The target was profilin, a small actin-binding protein, from a Sordariomycetes fungus. The site combined its N-terminal residues, the neighbouring strands and loops, and its C-terminal helix and tail. The binder was a nanobody, numbered here sequentially rather than by an antibody scheme. All structures and outcomes were computed from models of the interface, not measured.

Target sequence: MSLVASGNVDKGAIISAAGDSAWATTSGFTISAPEMKNIADIVNGTQAAIDKAHAEGIHVAGERFVVARIDEGNIYGRQGRSGVVISKSKQAILVGHHNETQQPGNTTKTVEGLKDYLVGQGY

Starting nanobody: QVQLQESGGGLVQAGGSLRLSCAASGSISSFNIMGWYRQAPGKLRELVAAINSDGSTNYADSVKGRFTISRDNAKNTVYLQMNSLKAEDTAVYYCNALNFADLDLGAYWGQGTQVTVSS

This is the structural model for those sequences.
């Protein structure tokens, strides 16, 4: 089960649910420590982080995305025709980026599919 | 090829304790999540306890307060301390490890160790 080999994610990362370490990243898609912390705060339900994300957007790997939606445990961001899908399990946060040639709905299915596998395993 | 081998299972009376070990043939520092599962006859395999590489843990409700997962990277071993054992804990216990190298999920399973809790 692979995010990038799916063809629906061009860059991505997997980070710890606490937002304190990156477990895997694609080349050139480095999510900084402050970015990981902010992402974790949002997906873990910190209201101040959620409010700020709606007001100002989020940064992922040095790029700003406008927040289209935040669900419990999920962030959907846009930067023009590209975007980012972020989804958490108990142990991990999954980050998938799509470029303008990729469909956001397919990116969402791919990222949330790996999250659902982890959740189904109890992770 | 990394292999996981469980040990420490056996027969124990209700209320007793066992410590399970999961030894890896390679370094466990590359595994992002490690966990213990159990499977009783005729039942689905279920997660009992998980630990990630930053030390964060997660437990099934049925074992909270009784079981403790830990990891020792120097010994390439993950442990499950099982206290206050109940007949319902009888199962084959499996070690599992995940890595996410290259954003590709790698999953590894041990062969299992039997735990039998008698009244």
């Amino acid at each position: 089960m692979s995010l990038v080999a799916s063809g629906n994610v061009d860059k991505g990362a997997i980070i710890s649910a606490a937002g304190d370490s990156a477990w895997a990243t694609t080349s050139g898609f480095t999510i900084s420590a402050p970015e990981m912390k902010n992402i974790a705060d949002i997906v873990n339900g910190t209201q101040a982080a959620i409010d700020k994300a709606h007001a100002e957007g989020i940064h992922v790997a040095g790029e700003r995305f406008v927040v289209a939606r935040i669900d419990e445990g999920n962030i959907y961001g846009r930067q023009g025709r590209s975007g980012v899908v972020i989804s958490k399990s108990k142990q991990a946060i999954l980050v998938g980026h799509h470029n303008e040639t990729q469909q956001p709905g397919n990116t969402t299915k791919t990222v949330e599919g790996l999250k659902d596998y982890l959740v189904g395993q109890g992770y | 090829q990394v292999q996981l081998q469980e040990s420490g299972g056996g027969l124990v009376q209700a209320g007793g304790s066992l410590r399970l070990s999961c030894a890896a043939s390679g370094s466990i520092s590359s595994f992002n999540i490690m966990g213990w599962y159990r499977q009783a006859p005729g039942k689905l395999r279920e997660l009992v306890a998980a630990i990630n590489s930053d030390g964060s843990t997660n437990y099934a409700d049925s074992v909270k307060g009784r079981f403790t997962i830990s990891r020792d990277n120097a010994k390439n071993t993950v442990y499950l301390q099982m206290n206050s054992l109940k007949a319902e804990d009888t199962a084959v216990y499996y070690c599992n490890a995940l890595n996410f190298a290259d954003l590709d999920l790698g999953a590894y399973w041990g062969q299992g160790t039997q735990v039998t809790v008698s009244s």

In the starting model, CDR1 and CDR2 gathered around target W23, framework residues met the tail ending in Y123, and CDR3 ran alongside the target's N-terminus. Each variant was made from, and compared with, the baseline, meaning the best design up to that point.

The CDR3 mutation F100I sharply reduced predicted binding. F100 had rested against target I14, W23 and L118, and with isoleucine the nanobody could not be placed reliably. A smaller, branched side chain probably could not span this hydrophobic patch.

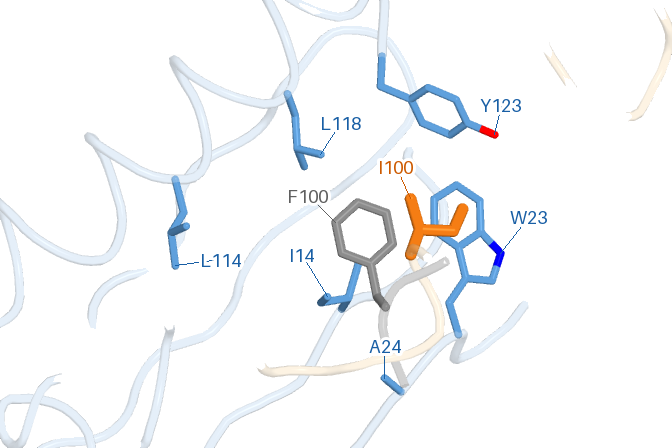
F100I is shown near target I14, W23 and L118, with the old side chain gray, the new one orange and target residues blue. Throughout, dashed lines are the polar contacts of just the one model drawn; some don't hold up in repeat predictions, and the text doesn't count them.

I33L, in CDR1, ranked far lower. I33 had contacted target W23, Q91 and Y123, whereas the variant gave no dependable complex. Leucine has the same size and similar hydrophobicity, so the position of the branch appeared to matter.

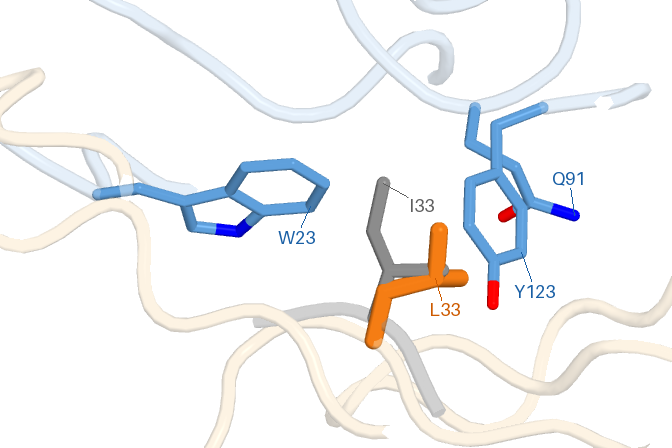
I33L is overlaid on the baseline pose beside target W23, Q91 and Y123.

With N32M, also in CDR1, predicted binding was greatly reduced. N32 had lain against target W23, and the variant's binding mode was uncertain. The longer, nonpolar methionine may have fitted poorly beside the indole ring.

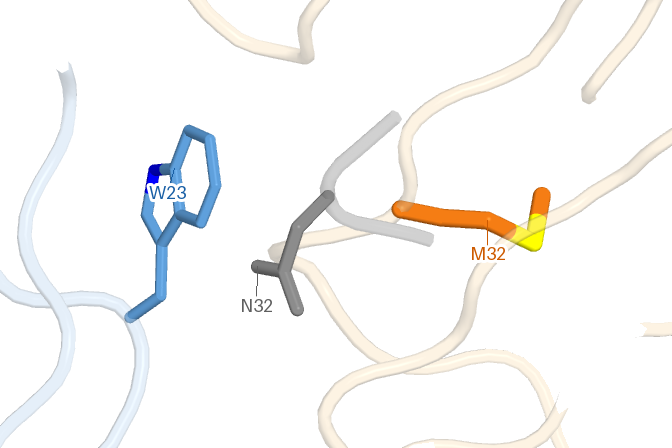
N32M is overlaid on the baseline pose beside target W23.

Combining I33L with the CDR3 mutation L98P gave a much lower rank. Both original residues had touched target Y123, and no reliable arrangement emerged. I33L had already done this alone, so any added cost of proline's constrained backbone could not be judged.

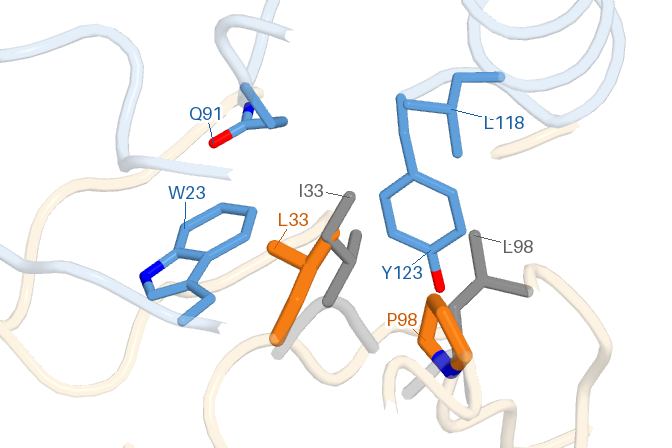
I33L and L98P appear with target W23, Q91, L118 and Y123.

F100V with D104E strongly reduced predicted binding. These CDR3 positions had met the target's hydrophobic patch and S2, respectively, and the new complex was poorly defined. Loss of the aromatic ring was a likely cause, given F100I, although glutamate may have contributed.

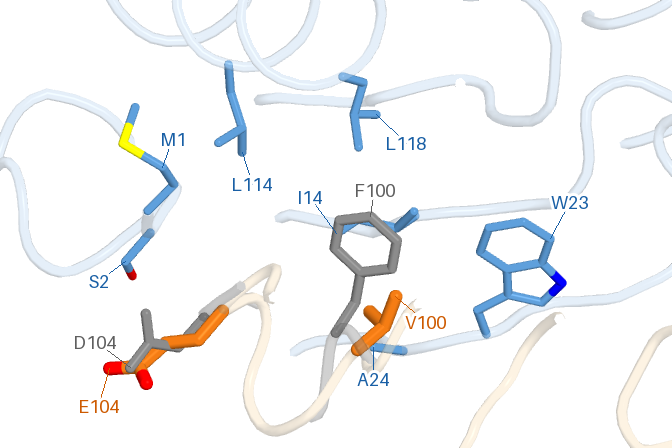
F100V and D104E appear with target S2, I14, W23 and L118.

The variant carrying S53T and L98N ranked far below the baseline. S53 in CDR2 had hydrogen-bonded to target W23, and L98 had leaned on target Y123. The model found no convincing placement. A polar amide may suit the tyrosine ring less than leucine does, but the mutations were not separated.

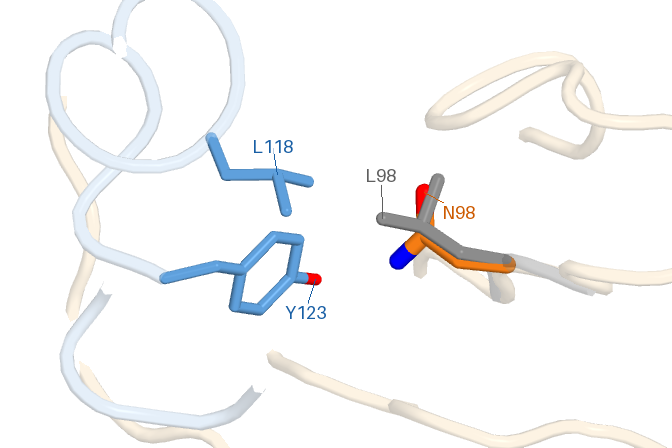
L98N is overlaid on the baseline pose near target L118 and Y123.

Predicted binding was heavily reduced by S53G together with L105F. L105 in CDR3 had paired its backbone with target M1 and set its side chain against L114 and Y117 of the target's helix. With no trustworthy new structure, added flexibility in CDR2 and crowding at the helix both remained possible explanations.

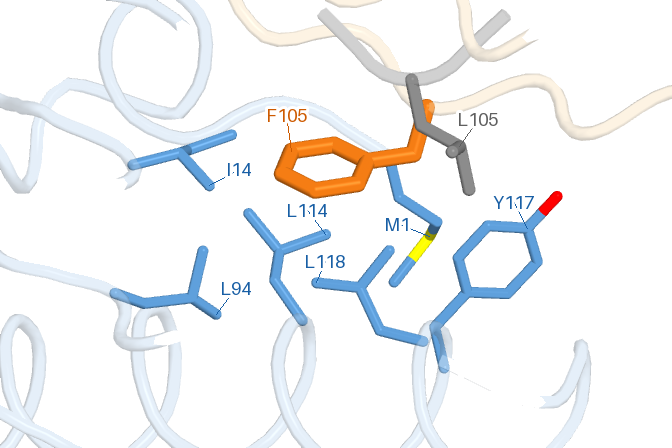
L105F appears with target M1, L114, Y117 and L118.

F100Y plus D104A ranked much lower. The contacts with target I14, W23, L118 and S2 gave way to an unresolved interface. Tyrosine kept the ring but may have pushed a hydroxyl into nonpolar surroundings; alanine's share of the effect was unknown.

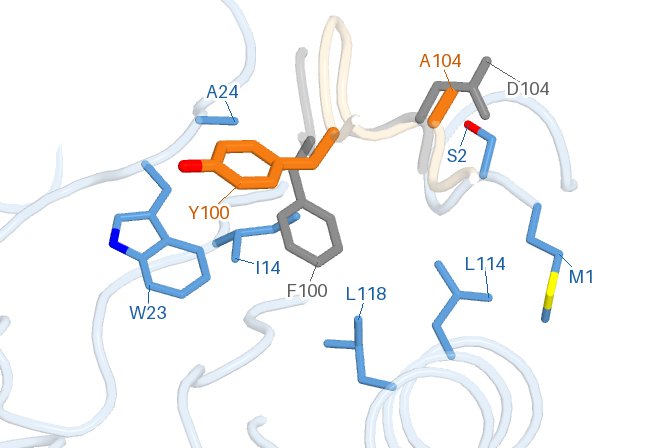
F100Y and D104A appear with target S2, I14, W23 and L118.

Pairing D104E with L105I reduced predicted binding. E104 still touched target S2, while I105 kept leucine's contacts and also reached target L118. Elsewhere, binder I33 and N52 lost their packing and hydrogen bonding, respectively, with target Q91. The CDR3 changes may have shifted the nanobody enough to loosen the other loops.

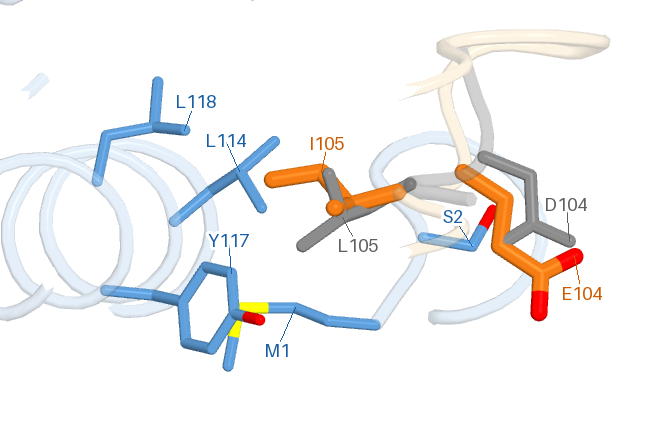
L105I and D104E appear with target M1, S2, L114, Y117 and L118.

The CDR2 mutation N52Q ranked far lower. N52 had sat against target W23 while hydrogen-bonding to target Q91, and glutamine left the binding orientation uncertain. Since the amide was preserved, the extra methylene probably carried it out of position. The starting design remained the baseline.

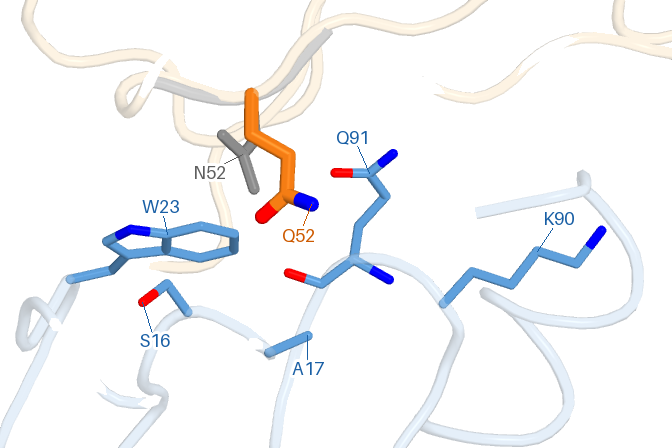
N52Q is overlaid on the baseline pose near target W23, K90 and Q91.

S56R with A107N greatly improved predicted binding. In CDR2, S56 had only grazed target Q91, whereas R56 hydrogen-bonded to it through the binder backbone. In CDR3, A107 had lacked a consistent partner, and N107 formed a hydrogen bond to target Y117. Binder D54 also gained hydrogen bonds to target S16 and S21. Longer polar residues seemed to extend the rim of the interface without disturbing its centre, though neither could be credited alone. Both entered the baseline.

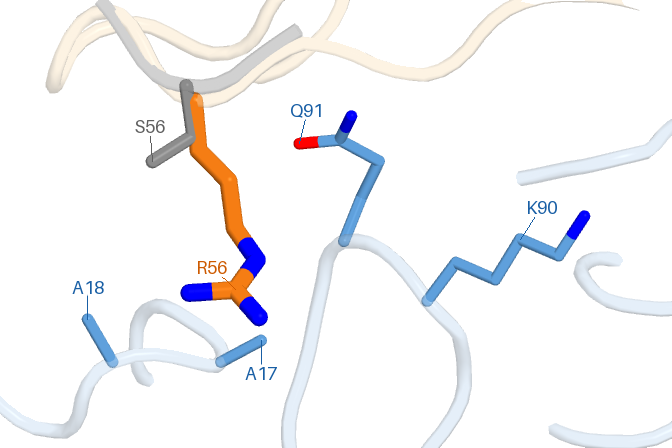
S56R appears with target A17, A18, K90 and Q91.

D104T ranked higher than this new baseline. Aspartate had simply rested against target S2; threonine kept that contact and added a hydrogen bond, while neighbouring binder L103 gained contact with target T25. A short, neutral side chain bearing a hydroxyl plausibly suited the serine better. The mutation was carried forward.

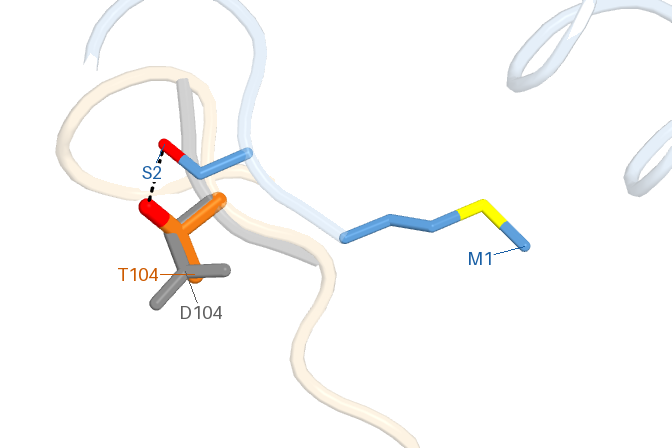
D104T appears with target M1 and S2.

Introducing I51V and T104I sharply reduced predicted binding. In CDR2, valine gave up only a marginal contact with target Q91. Isoleucine, branched like threonine but without its hydroxyl, lost the hydrogen bond and most of the contact with target S2, and binder L103 left target T25. This pointed to position 104, without excluding an effect of valine.

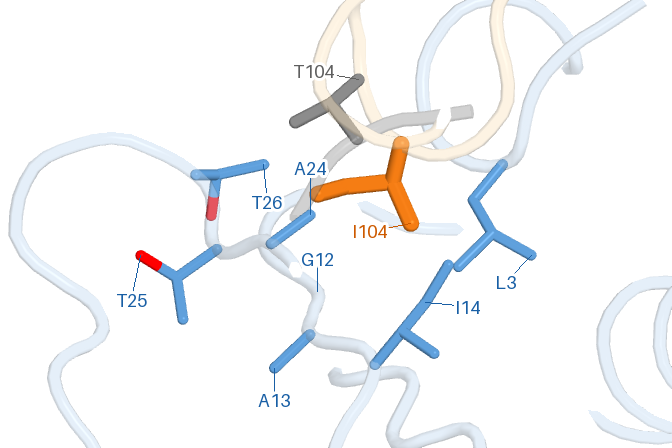
T104I is shown near target L3, I14, T25 and T26, with the previous binder overlaid on the new pose.

N32L combined with L105F ranked far lower. L32 reached target I14 as well as W23, and F105 added target L118 but lost the backbone hydrogen bond to target M1. Binder F100 and L103 gained packing, yet I33 separated from target W23 and Q91, and the backbone of binder G35 lost its bond to target Y123. The new hydrophobic contacts apparently did not compensate for the disturbed fit.

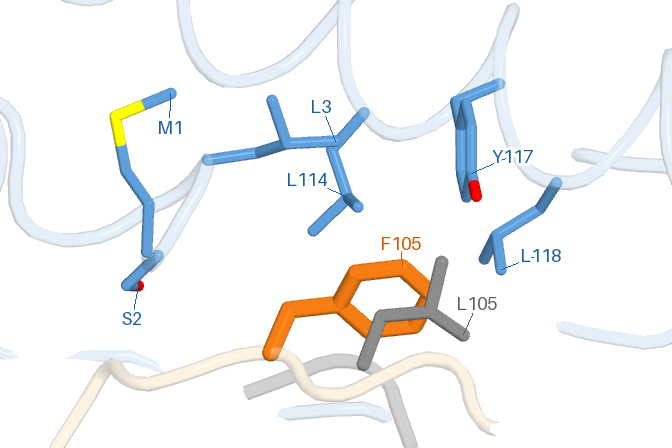
L105F appears with target M1, L114, Y117 and L118.

For L103N with T104W, predicted binding was greatly reduced. L103 had paired its backbone with target L3 and nestled against target G12, A13, I14, T25 and T26, while T104 bonded to target S2. The variant had no well-defined position on the target. Burying a polar amide, replacing threonine with a bulky indole, or both could have displaced CDR3.

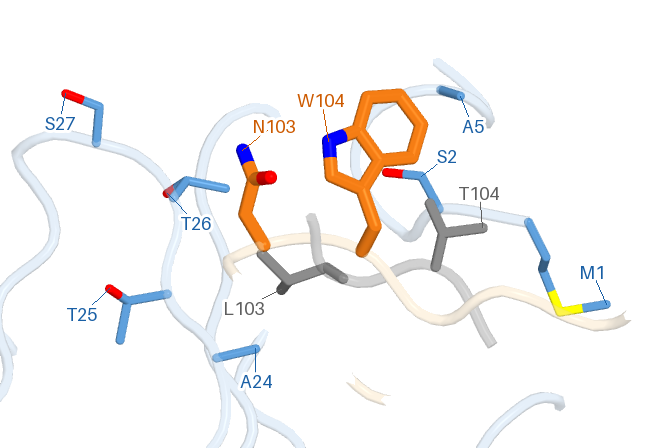
L103N and T104W appear with target M1, S2, T25 and T26.

G35T and L105I together ranked much lower. T35 in CDR1 still hydrogen-bonded to target Y123, as glycine's backbone had, and I105 again added target L118 to leucine's contacts. However, binder Y37 lost its packing with target Y123, I33 left target Q91, and N32 exchanged packing against target W23 for a bond to its backbone. Either newly β-branched residue may have nudged the interface out of register.

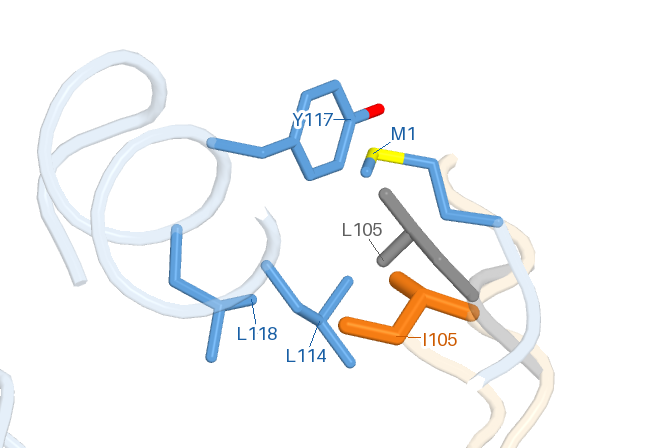
L105I appears with target M1, L114, Y117 and L118.

S53I with N58D, both in CDR2, improved predicted binding. I53 replaced serine's hydrogen bond to target W23 with nonpolar packing, and binder D54 took up hydrogen bonding to that tryptophan while releasing target S16. D58 gave up asparagine's bonds to target Q91 and G122 but formed a salt bridge with target K90, which it continued to touch. Binder G35 lost its bond to target Y123, and N52 its packing against target Q91. The charge pairing and new packing may together have outweighed these losses, and both mutations were kept.

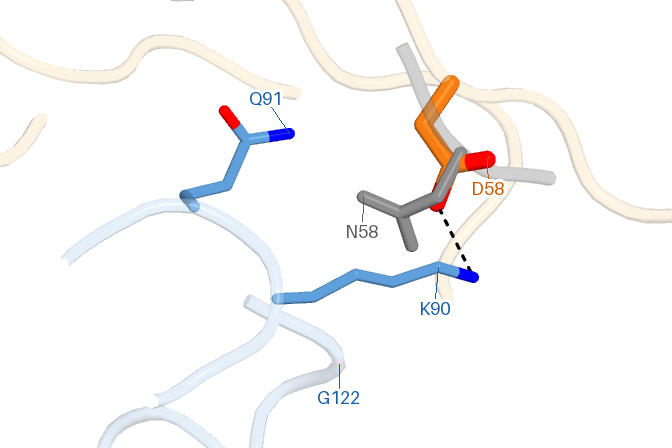
N58D appears with target K90, Q91 and G122.

The best design overall carried S53I, S56R, N58D, D104T and A107N. It ranked far higher than the starting nanobody, and its interface was predicted with confidence.

Final nanobody: QVQLQESGGGLVQAGGSLRLSCAASGSISSFNIMGWYRQAPGKLRELVAAINIDGRTDYADSVKGRFTISRDNAKNTVYLQMNSLKAEDTAVYYCNALNFADLTLGNYWGQGTQVTVSS

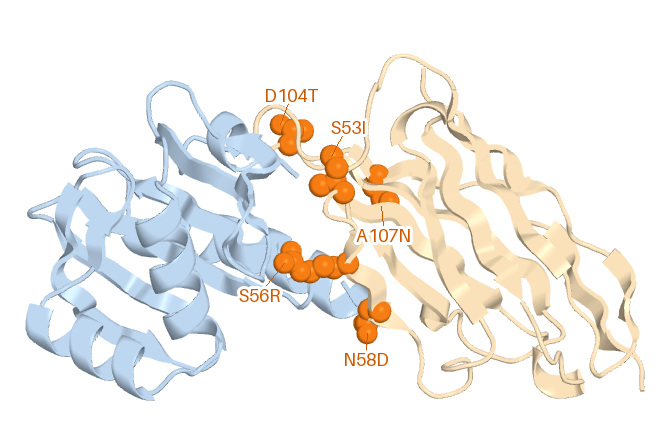
The final complex is shown with the target pale blue, the binder pale orange and the side chains that differ from the start as orange spheres.

For this target, the predictions favoured a closely fitted, largely hydrophobic centre: phenylalanine at binder position 100 against target I14, W23 and L118, isoleucine at 33 between target W23 and Y123, and short amides at 32 and 52 beside W23. Leucines at 98, 103 and 105 and glycine at 35 were also best retained, although that evidence came only from paired mutations. Binder Y37, L47, A50 and N96 surrounded target Y123, and the CDR3 backbone paired with target M1 and L3.

Around that centre, the predictions favoured complementary side chains, including a small hydroxyl-bearing residue at 104 for target S2. Paired mutations supported an amide at 107 for target Y117, a nonpolar residue at 53 for target W23, an acid at 58 for target K90, and arginine at 56, which formed a salt bridge with target D20 in the final model. The changes to avoid were those that reshaped the centre, even conservatively, or added hydrophobic contact at the expense of the hydrogen bonds to the target's N-terminus.